Researcher: The target is Abnormal cell migration protein 18-like fibronectin type I domain-containing protein, from Tylenchomorpha.

Target sequence: MESKIKTILTLITLFALIANIYGQGVCVHQGKEYRNGEEWTYRSFIMRCDVHHNYWQTKVVACVSLMGDRIPVGGQKSDRHGLWKCIQDPSGNTRLVQE

Starting nanobody, numbered sequentially like the target: QVQLVESGGGLVQPGGSLRLSCAASGSTFSSYSMGWYRQAPGKQRELVAHITSSGKTIYADSVKGRFTISRDNAKNTVYLQMNSLKPEDTAVYYCNEKDYIFRPGYDGEPGGEESWGQGTQVTVSS

Predicted starting complex, target first:
């Protein structure tokens, strides 16, 4: 039991060291750090951290309607109050629209 | 960033009326959706009423027919007319602006987080 725990802790530590050695970036949004692929909610949007070879970016992957439904960018969903759309325009802005 | 100031709360008897106001400072008020929320002690904050930039309204079931949300875009103000008040309506009432646009360069900066005002207390004494 102790040897399995030490092995697990060693593997966790090794993964952390490997990430630091390769300079694996994190995304920073509103003063918080996020790992590659991590999602979080900001206002009516769900953000995702995308880490690339020489840069990172945060992007919107979904809207959250007033009723709490997740709506992927480019998608839509109806609720008892109407139709909600999550629209990304050519300038890169993302908009939650209620029709 | 938009700043919101709630007013109009007070002590009223059951069956009474109050009109809450929320003044917004900002040049783009007419493009935003606005909402009223309330929080009683020990309870989660809940939606009371919501109005879109085009004037479409949504109400919580508990207030339908008694409360009316409206907006005056010329004054950058949203109102909540509360009629037939009940003791269950006792809470702190907050307004909130829903900025339904994410602008990558703007919303990535520190200080873009949603803020709430201090709220306005409504007490309906039985």
């Amino acid at each position: 039991m102790e040897s399995k725990i030490k092995t697990i802790l060693t593997l966790i530590t090794l993964f952390a060291l490997i990430a630091n050695i390769y300079g694996q970036g994190v995304c920073v949004h509103q003063g918080k750090e996020y790992r590659n692929g991590e999602e979080w909610t900001y206002r009516s949007f769900i953000m995702r951290c995308d880490v690339h070879h020489n840069y990172w970016q945060t992007k919107v992957v979904a809207c959250v309607s007033l009723m709490g439904d997740r709506i992927p960018v480019g998608g839509q969903k109806s609720d008892r109050h109407g139709l909600w759309k999550c629209i990304q325009d050519p300038s890169g802005n993302t908009r939650l629209v209620q029709e | 960033q938009v700043q919101l100031v709630e007013s109009g709360g007070g002590l009223v008897q059951p069956g009474g009326s109050l009109r809450l106001s929320c003044a917004a400072s900002g040049s783009t008020f007419s493009s935003y959706s606005m909402g009223w929320y309330r929080q009683a002690p020990g309870k989660q904050r809940e939606l009371v009423a919501h109005i879109t930039s085009s004037g479409k309204t949504i109400y919580a079931d508990s207030v339908k027919g008694r409360f009316t949300i409206s907006r005056d875009n010329a004054k950058n103000t949203v109102y909540l007319q509360m009629n037939s008040l009940k003791p269950e309506d006792t809470a702190v009432y907050y307004c909130n602006e829903k900025d339904y646009i994410f602008r990558p360069g703007y919303d990535g900066e520190p200080g873009g987080e949603e803020s709430w005002g201090q709220g306005t207390q409504v007490t309906v004494s039985s």

Modeller: All structures and effects on binding here are computed predictions, not measurements.

Researcher: What happens with E to S at position 109 and E to I at position 113, in the binder's CDR3?

Modeller: The pair is predicted to weaken binding. In the parent, E109 has a backbone hydrogen bond to the target's Q30, and E113 grazes its Q30, Y42 and R43. The variant has no reliable pose, so the cost of losing either acidic side chain is unclear.

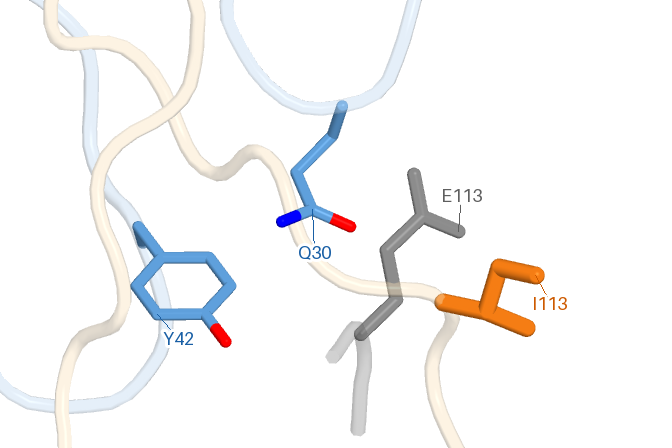
E to I at position 113, overlaid on the parent's pose near Q30 and Y42, with the old side chain gray, the new one orange and target residues blue. Throughout, dashed lines are the polar contacts of just the one model drawn; only those that persist from model to model count as bonds in the text.

Researcher: And Y to F at position 59 in CDR2, with E to S at position 114 in CDR3?

Modeller: Together they are predicted to be very harmful, and the binder cannot be placed with confidence. Y59 only brushes the target's H81, and E114 its R43. Such light contacts don't explain so large a loss.

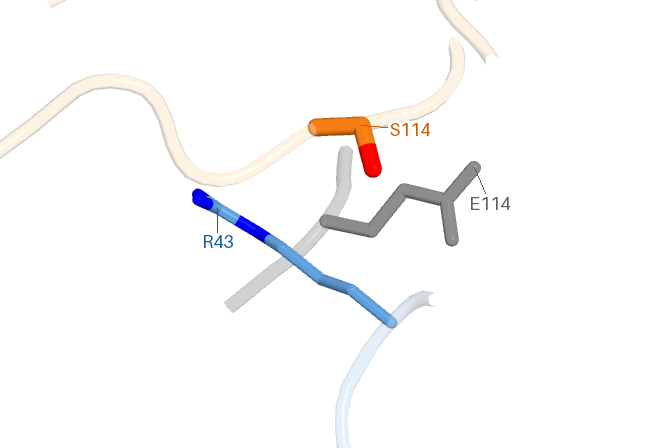
E to S at position 114, overlaid on the parent's pose beside the target's R43.

Researcher: What about F to I at position 102 and D to Y at position 107, both in CDR3?

Modeller: This variant is predicted to weaken binding sharply, and its pose is uncertain. The parent's F102 rests against the target's Y42, F45, M47 and V60, a hydrophobic patch that branched isoleucine may fill poorly. Tyrosine also cannot reproduce D107's salt bridge with the target's R43. Either loss could matter.

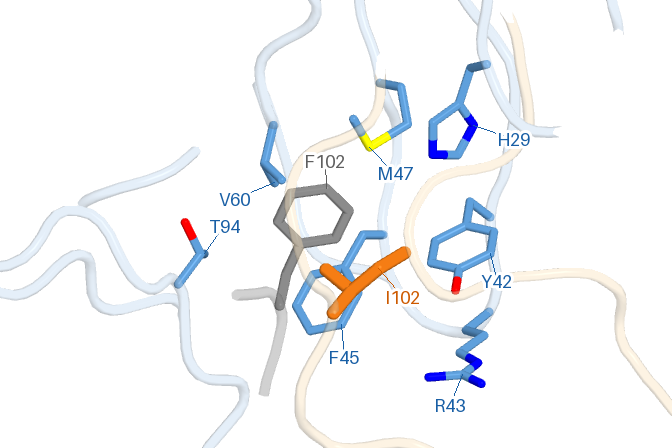
F to I at position 102, overlaid on the parent's pose among target residues including Y42, F45, M47 and V60.

Researcher: How does Y to W at position 100 in CDR3 fare alone?

Modeller: It is predicted to be harmful. Y100 lies against the target's S44, W84 and L96, and its backbone hydrogen-bonds to that of L96. Tryptophan yields no dependable pose, perhaps because its larger ring fits this spot differently from tyrosine.

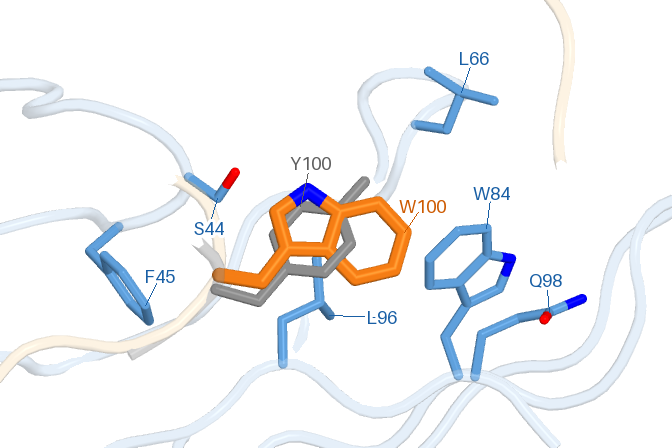
Y to W at position 100, with the target's S44, W84 and L96.

Researcher: Suppose it is Y to F at position 100, with E to G at position 109?

Modeller: That is predicted to weaken binding. F100 keeps the target's W84 and L96, but trades S44 for L66. G109 loses the backbone bond to the target's Q30, as do the binder's D107 and G112, although G108 and P110 gain bonds. The loop's contacts are rearranged, and neither change can be singled out.

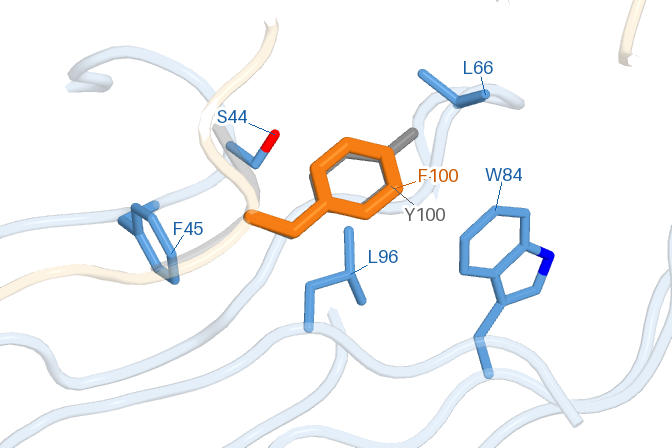
Y to F at position 100, with the target's S44, L66, W84 and L96.

Researcher: What comes of K to S at position 56 in CDR2 and F to L at position 102?

Modeller: The combination is predicted to be strongly harmful, leaving no trustworthy pose. K56 only skims the target's H81, Q98 and E99, whereas F102 is well seated. Leucine is hydrophobic but lacks a flat ring, so I suspect position 102, though its replacement again comes with a second change.

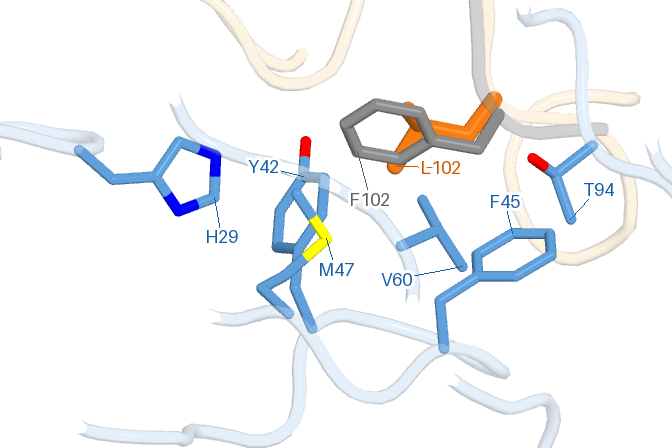
F to L at position 102, with the target's Y42, F45, M47 and V60.

Researcher: And K to T at position 56, with E to K at position 114?

Modeller: These are predicted to weaken binding, with no settled pose. One removes a positive charge near the target's E99, and the other introduces one near its R43. Both could be unfavorable, although the original contacts are faint.

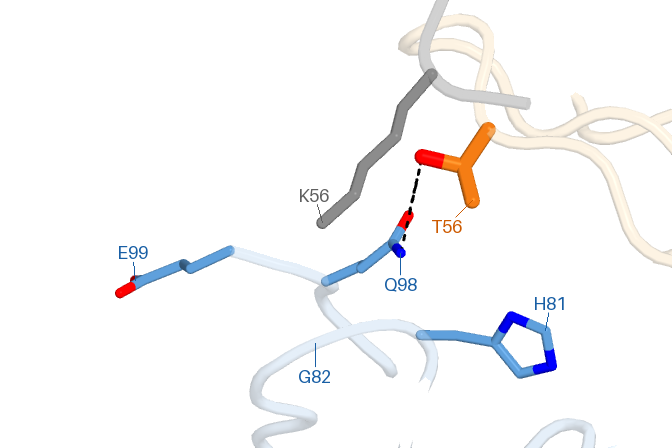
K to T at position 56, near the target's H81, Q98 and E99.

Researcher: What does Y to L at position 59 do alongside D to Y at position 107?

Modeller: It makes a variant that is predicted to bind more weakly. The pose shifts, and Y107 meets the target's W56 and T58, giving up aspartate's links to H29, Q30, Y42 and R43. L59 has no stable contact, and the binder's L47 and H50 leave the target's L66. The new contacts apparently don't repay those losses.

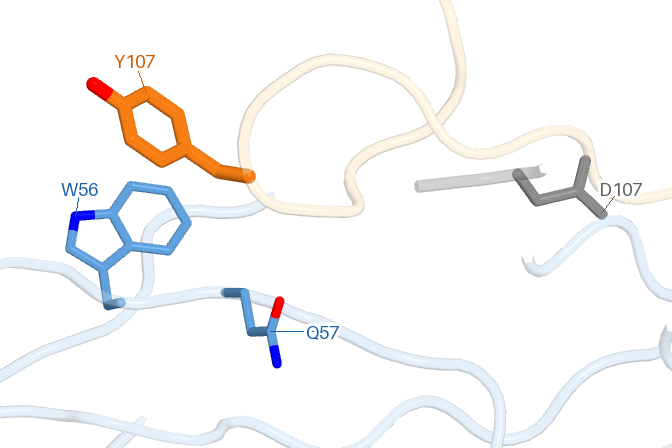
D to Y at position 107, with the old binder overlaid on the new pose near the target's W56 and Q57.

Researcher: How about T to A at position 52 in CDR2 and G to P at position 108 in CDR3?

Modeller: The pair is predicted to be harmful. T52 loses its light touch on the target's Q98, and G108 its touch on H29 and Q30. The neighboring binder residue D107 also loses its backbone bonds to those last two, so proline may restrict a bend that glycine allows.

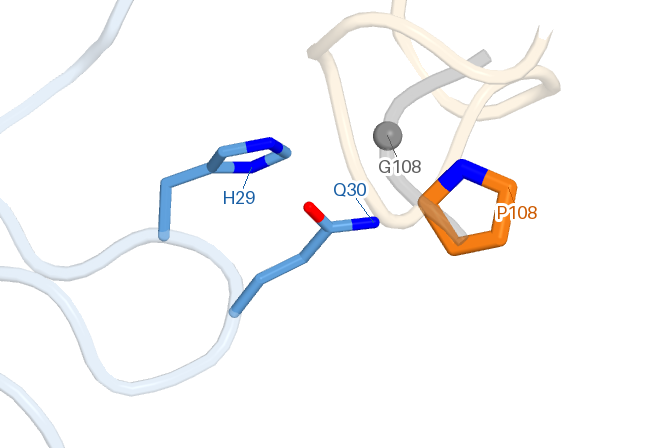
G to P at position 108, near the target's H29 and Q30.

Researcher: Take H to Y at position 50 in CDR2, with G to I at position 112 in CDR3.

Modeller: This is predicted to weaken binding, and no clear pose emerges. The parent's H50 leans on the target's L66, while G112 hydrogen-bonds through its backbone to Q30, Y42 and R43. Isoleucine could obstruct that close approach, but the larger ring at position 50 may contribute too.

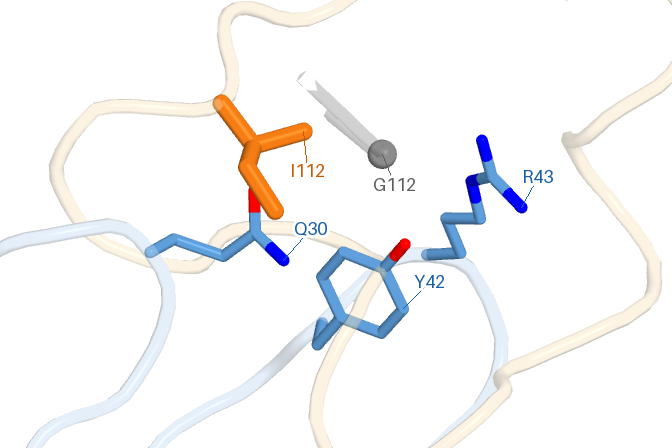
G to I at position 112, overlaid on the parent's pose by the target's Q30, Y42 and R43.

Researcher: What about T to S at position 52 and Y to S at position 106 in CDR3?

Modeller: They are predicted to strengthen binding, and this variant becomes the parent. S52 grazes the target's Q98 as threonine did, and S106 brushes its Y42, where tyrosine had no lasting contact. The binder's D107 now packs and hydrogen-bonds with the target's H29 through its side chain, but loses its salt bridge to R43. A smaller neighbor may let the loop resettle, though the contacts don't clearly explain the gain.

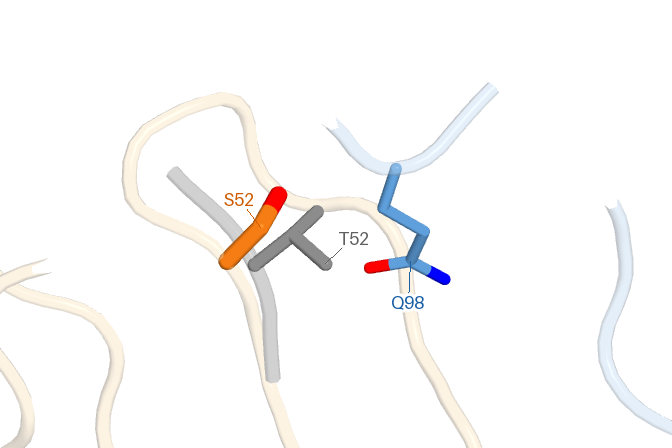
T to S at position 52, beside the target's Q98.

Researcher: On that parent, what follows from Y to L at position 59 and Y to F at position 100?

Modeller: Binding is predicted to weaken. The pose moves, L59 loses touch with the target's H81, and F100 retains only the backbone bond to its L96. The binder's K98 also ends up against the target's R43, where like charges may repel.

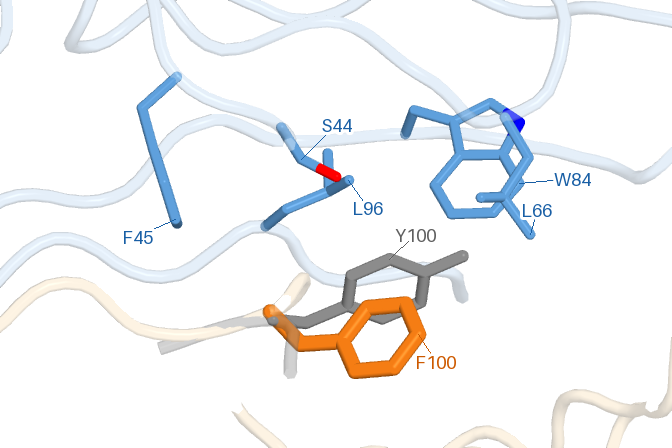
Y to F at position 100, with the target's S44, W84 and L96.

Researcher: And S to L at position 31 in CDR1, with E to N at position 109?

Modeller: This pair is predicted to be helpful, and both changes carry forward. E109 offered one backbone bond to the target's Q30; in a shifted pose, N109 hydrogen-bonds to its V28, H29 and T58. An amide can both donate and accept hydrogen bonds, which may suit that site. L31 just reaches the target's R95. The binder's H50 gains the target's W84 and Q98, while Y100 loses packing. The credit cannot be divided between the changes.

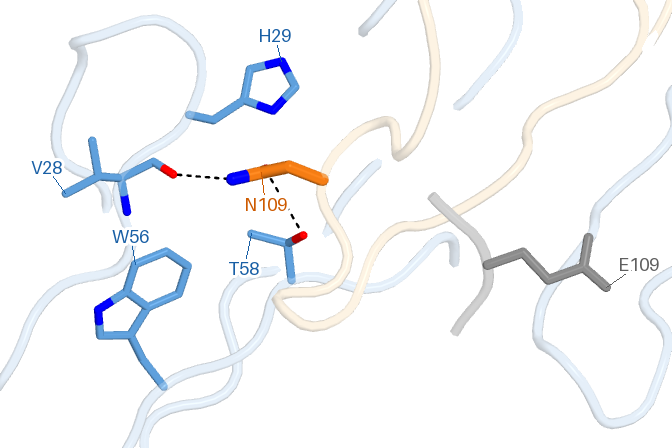
E to N at position 109, with the old binder overlaid on the new pose near the target's V28, H29 and T58.

Researcher: What happens with S to R at position 52 and Y to L at position 100?

Modeller: The variant is predicted to weaken binding greatly. L100 preserves the backbone bond to the target's L96, but R52 only grazes Q98, which serine sat against. The binder's H50 loses the target's L66, W84 and Q98. A long arginine may disturb this CDR2 surface, though losing the ring at position 100 could also count.

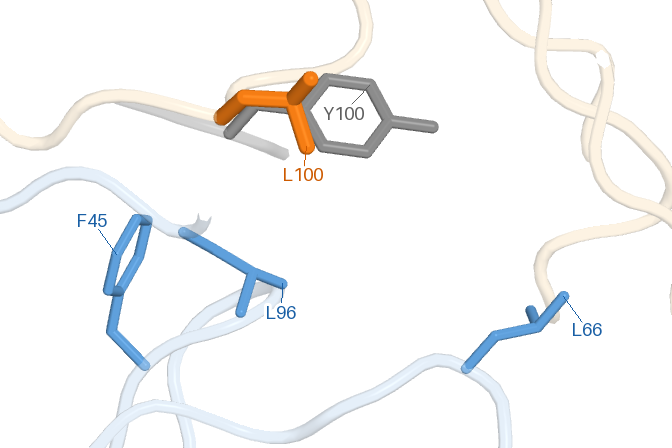
Y to L at position 100, near the target's F45, L66 and L96.

Researcher: How do K to R at position 56 and P to G at position 104 in CDR3 fare?

Modeller: They are predicted to be very harmful, with no credible pose. In this parent, K56 lies along the target's Q98 and E99 and bonds to the E99 backbone, while P104 rests on its G92 and N93. Arginine keeps the charge but alters the shape, and glycine removes proline's packing and rigidity. Either could be responsible.

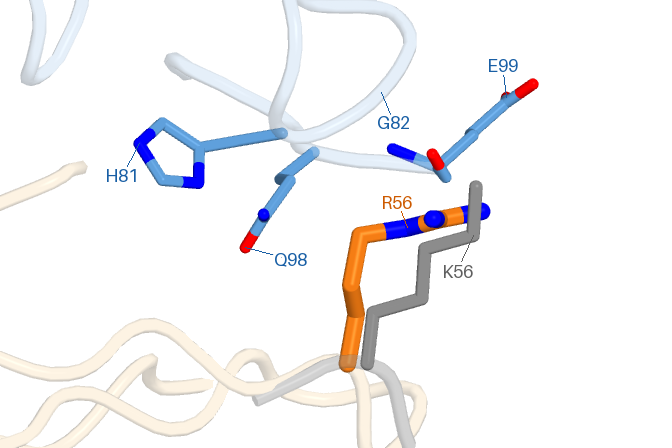
K to R at position 56, near the target's H81, Q98 and E99.

Researcher: What about N to D at position 96, at the base of CDR3?

Modeller: That change is predicted to strengthen binding, and it joins the parent. Asparagine had no consistent contact, whereas the similarly sized aspartate forms a salt bridge with the target's R43. The binder's E114 gives up its own bridge to R43, and D99 gains a hydrogen bond to the target's S44. Position 96 seems the better place for the opposing charge.

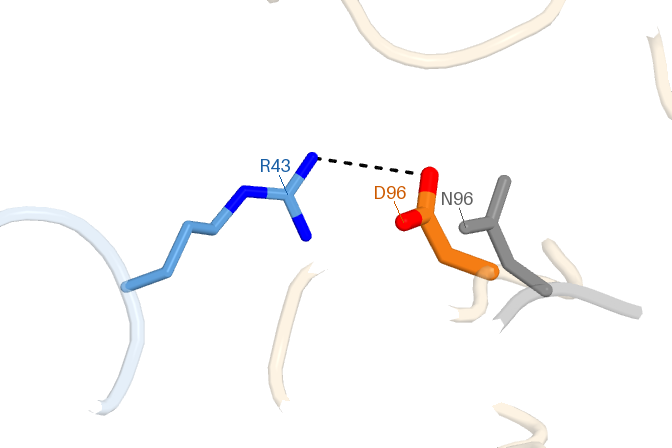
N to D at position 96, beside the target's R43.

Researcher: And G to A at position 108?

Modeller: It is predicted to weaken binding substantially. G108 has a backbone bond to the target's T58, which alanine only brushes. The binder's D107 also leaves the target's W56, and D99 leaves its S44. As with proline earlier, the loop may need a backbone shape or close fit that glycine permits.

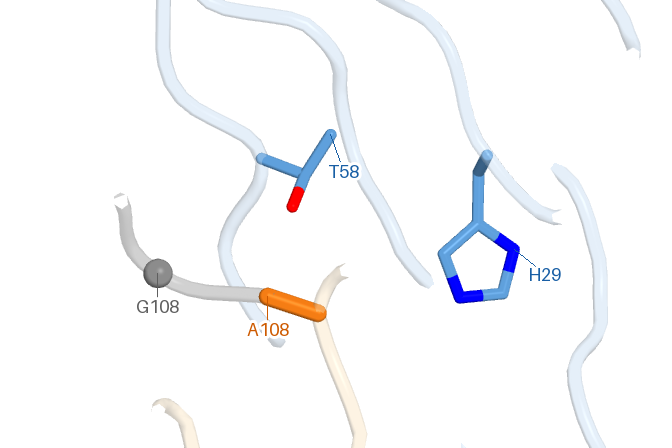
G to A at position 108, with the old binder overlaid on the new pose near the target's H29 and T58.

Researcher: What about Y to W at position 32 in CDR1 and S to F at position 52?

Modeller: Together they are predicted to be strongly harmful. W32 loses tyrosine's faint contact with the target's R95. F52 reaches its W84, V97 and Q98, far more than serine does, but the binder's H50 loses W84 and Q98, and framework L47 loses the target's L66. As with arginine, bulk here may displace useful neighbors.

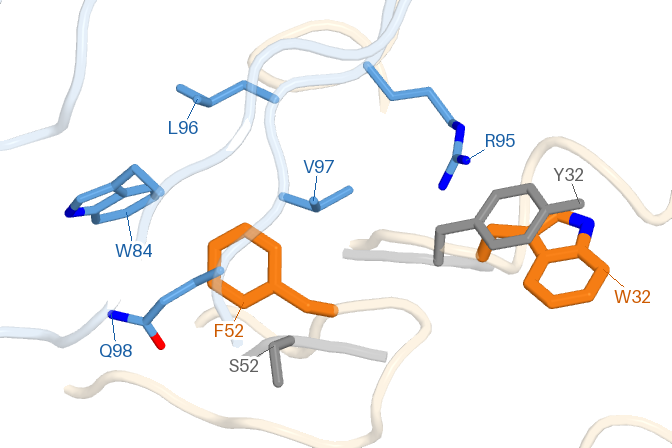
S to F at position 52 and Y to W at position 32, with the target's W84, R95, V97 and Q98.

Researcher: What does D to Q at position 96 do?

Modeller: It is predicted to weaken binding severely. Neutral, longer glutamine loses the salt bridge to the target's R43, and the binder's D99 loses its hydrogen bond to S44. Since asparagine also fares worse than aspartate, the negative charge probably matters.

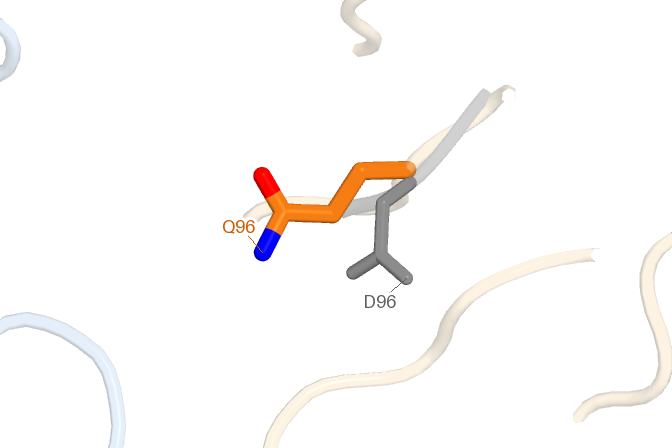
D to Q at position 96, with the old binder overlaid on the new pose and no target residue close enough to draw.

Researcher: Which design comes out best overall?

Modeller: The one with S to L at position 31, T to S at 52, N to D at 96, Y to S at 106 and E to N at 109. It is predicted to bind much more strongly than the start, with a confidently modelled interface.

Its sequence: QVQLVESGGGLVQPGGSLRLSCAASGSTFSLYSMGWYRQAPGKQRELVAHISSSGKTIYADSVKGRFTISRDNAKNTVYLQMNSLKPEDTAVYYCDEKDYIFRPGSDGNPGGEESWGQGTQVTVSS

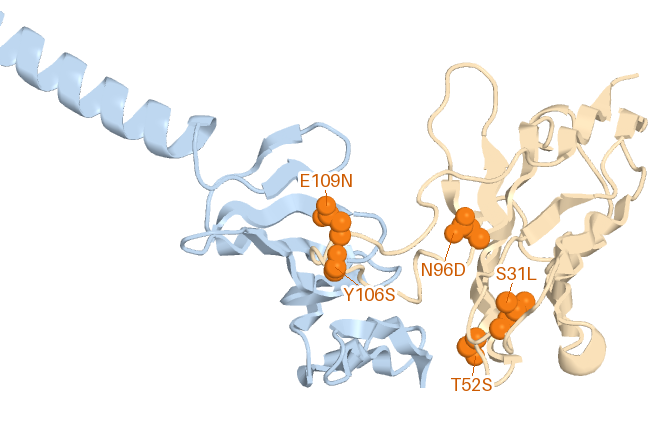
The final complex, with the target pale blue, the binder pale orange and side chains that differ from the start as orange spheres.

Researcher: What does this target want from a binder?

Modeller: The predictions favor a CDR3 that combines hydrophobic packing with backbone hydrogen bonds to the target's strands. The binder's F102 covers the target's Y42, F45, M47 and V60, while the backbones of Y100 and F102 pair with the target's L96 and T94. Binder residues 107 to 109 bond to the target's T58, with glycine favored at 108 and asparagine in the best design at 109. Aspartate at binder position 96 meets the target's R43.

Outside CDR3, the binder's L47, H50, K56 and I58 cover the target's L66, H81, W84, Q98 and E99, and a small residue at binder position 52 appears to leave them room.

Single changes argue against tryptophan at 100, alanine at 108 and a neutral amide at 96. With less certainty, because the evidence comes from paired changes, the predictions also disfavor bulk at 52 and 112 and replacing the binder's F102 or P104.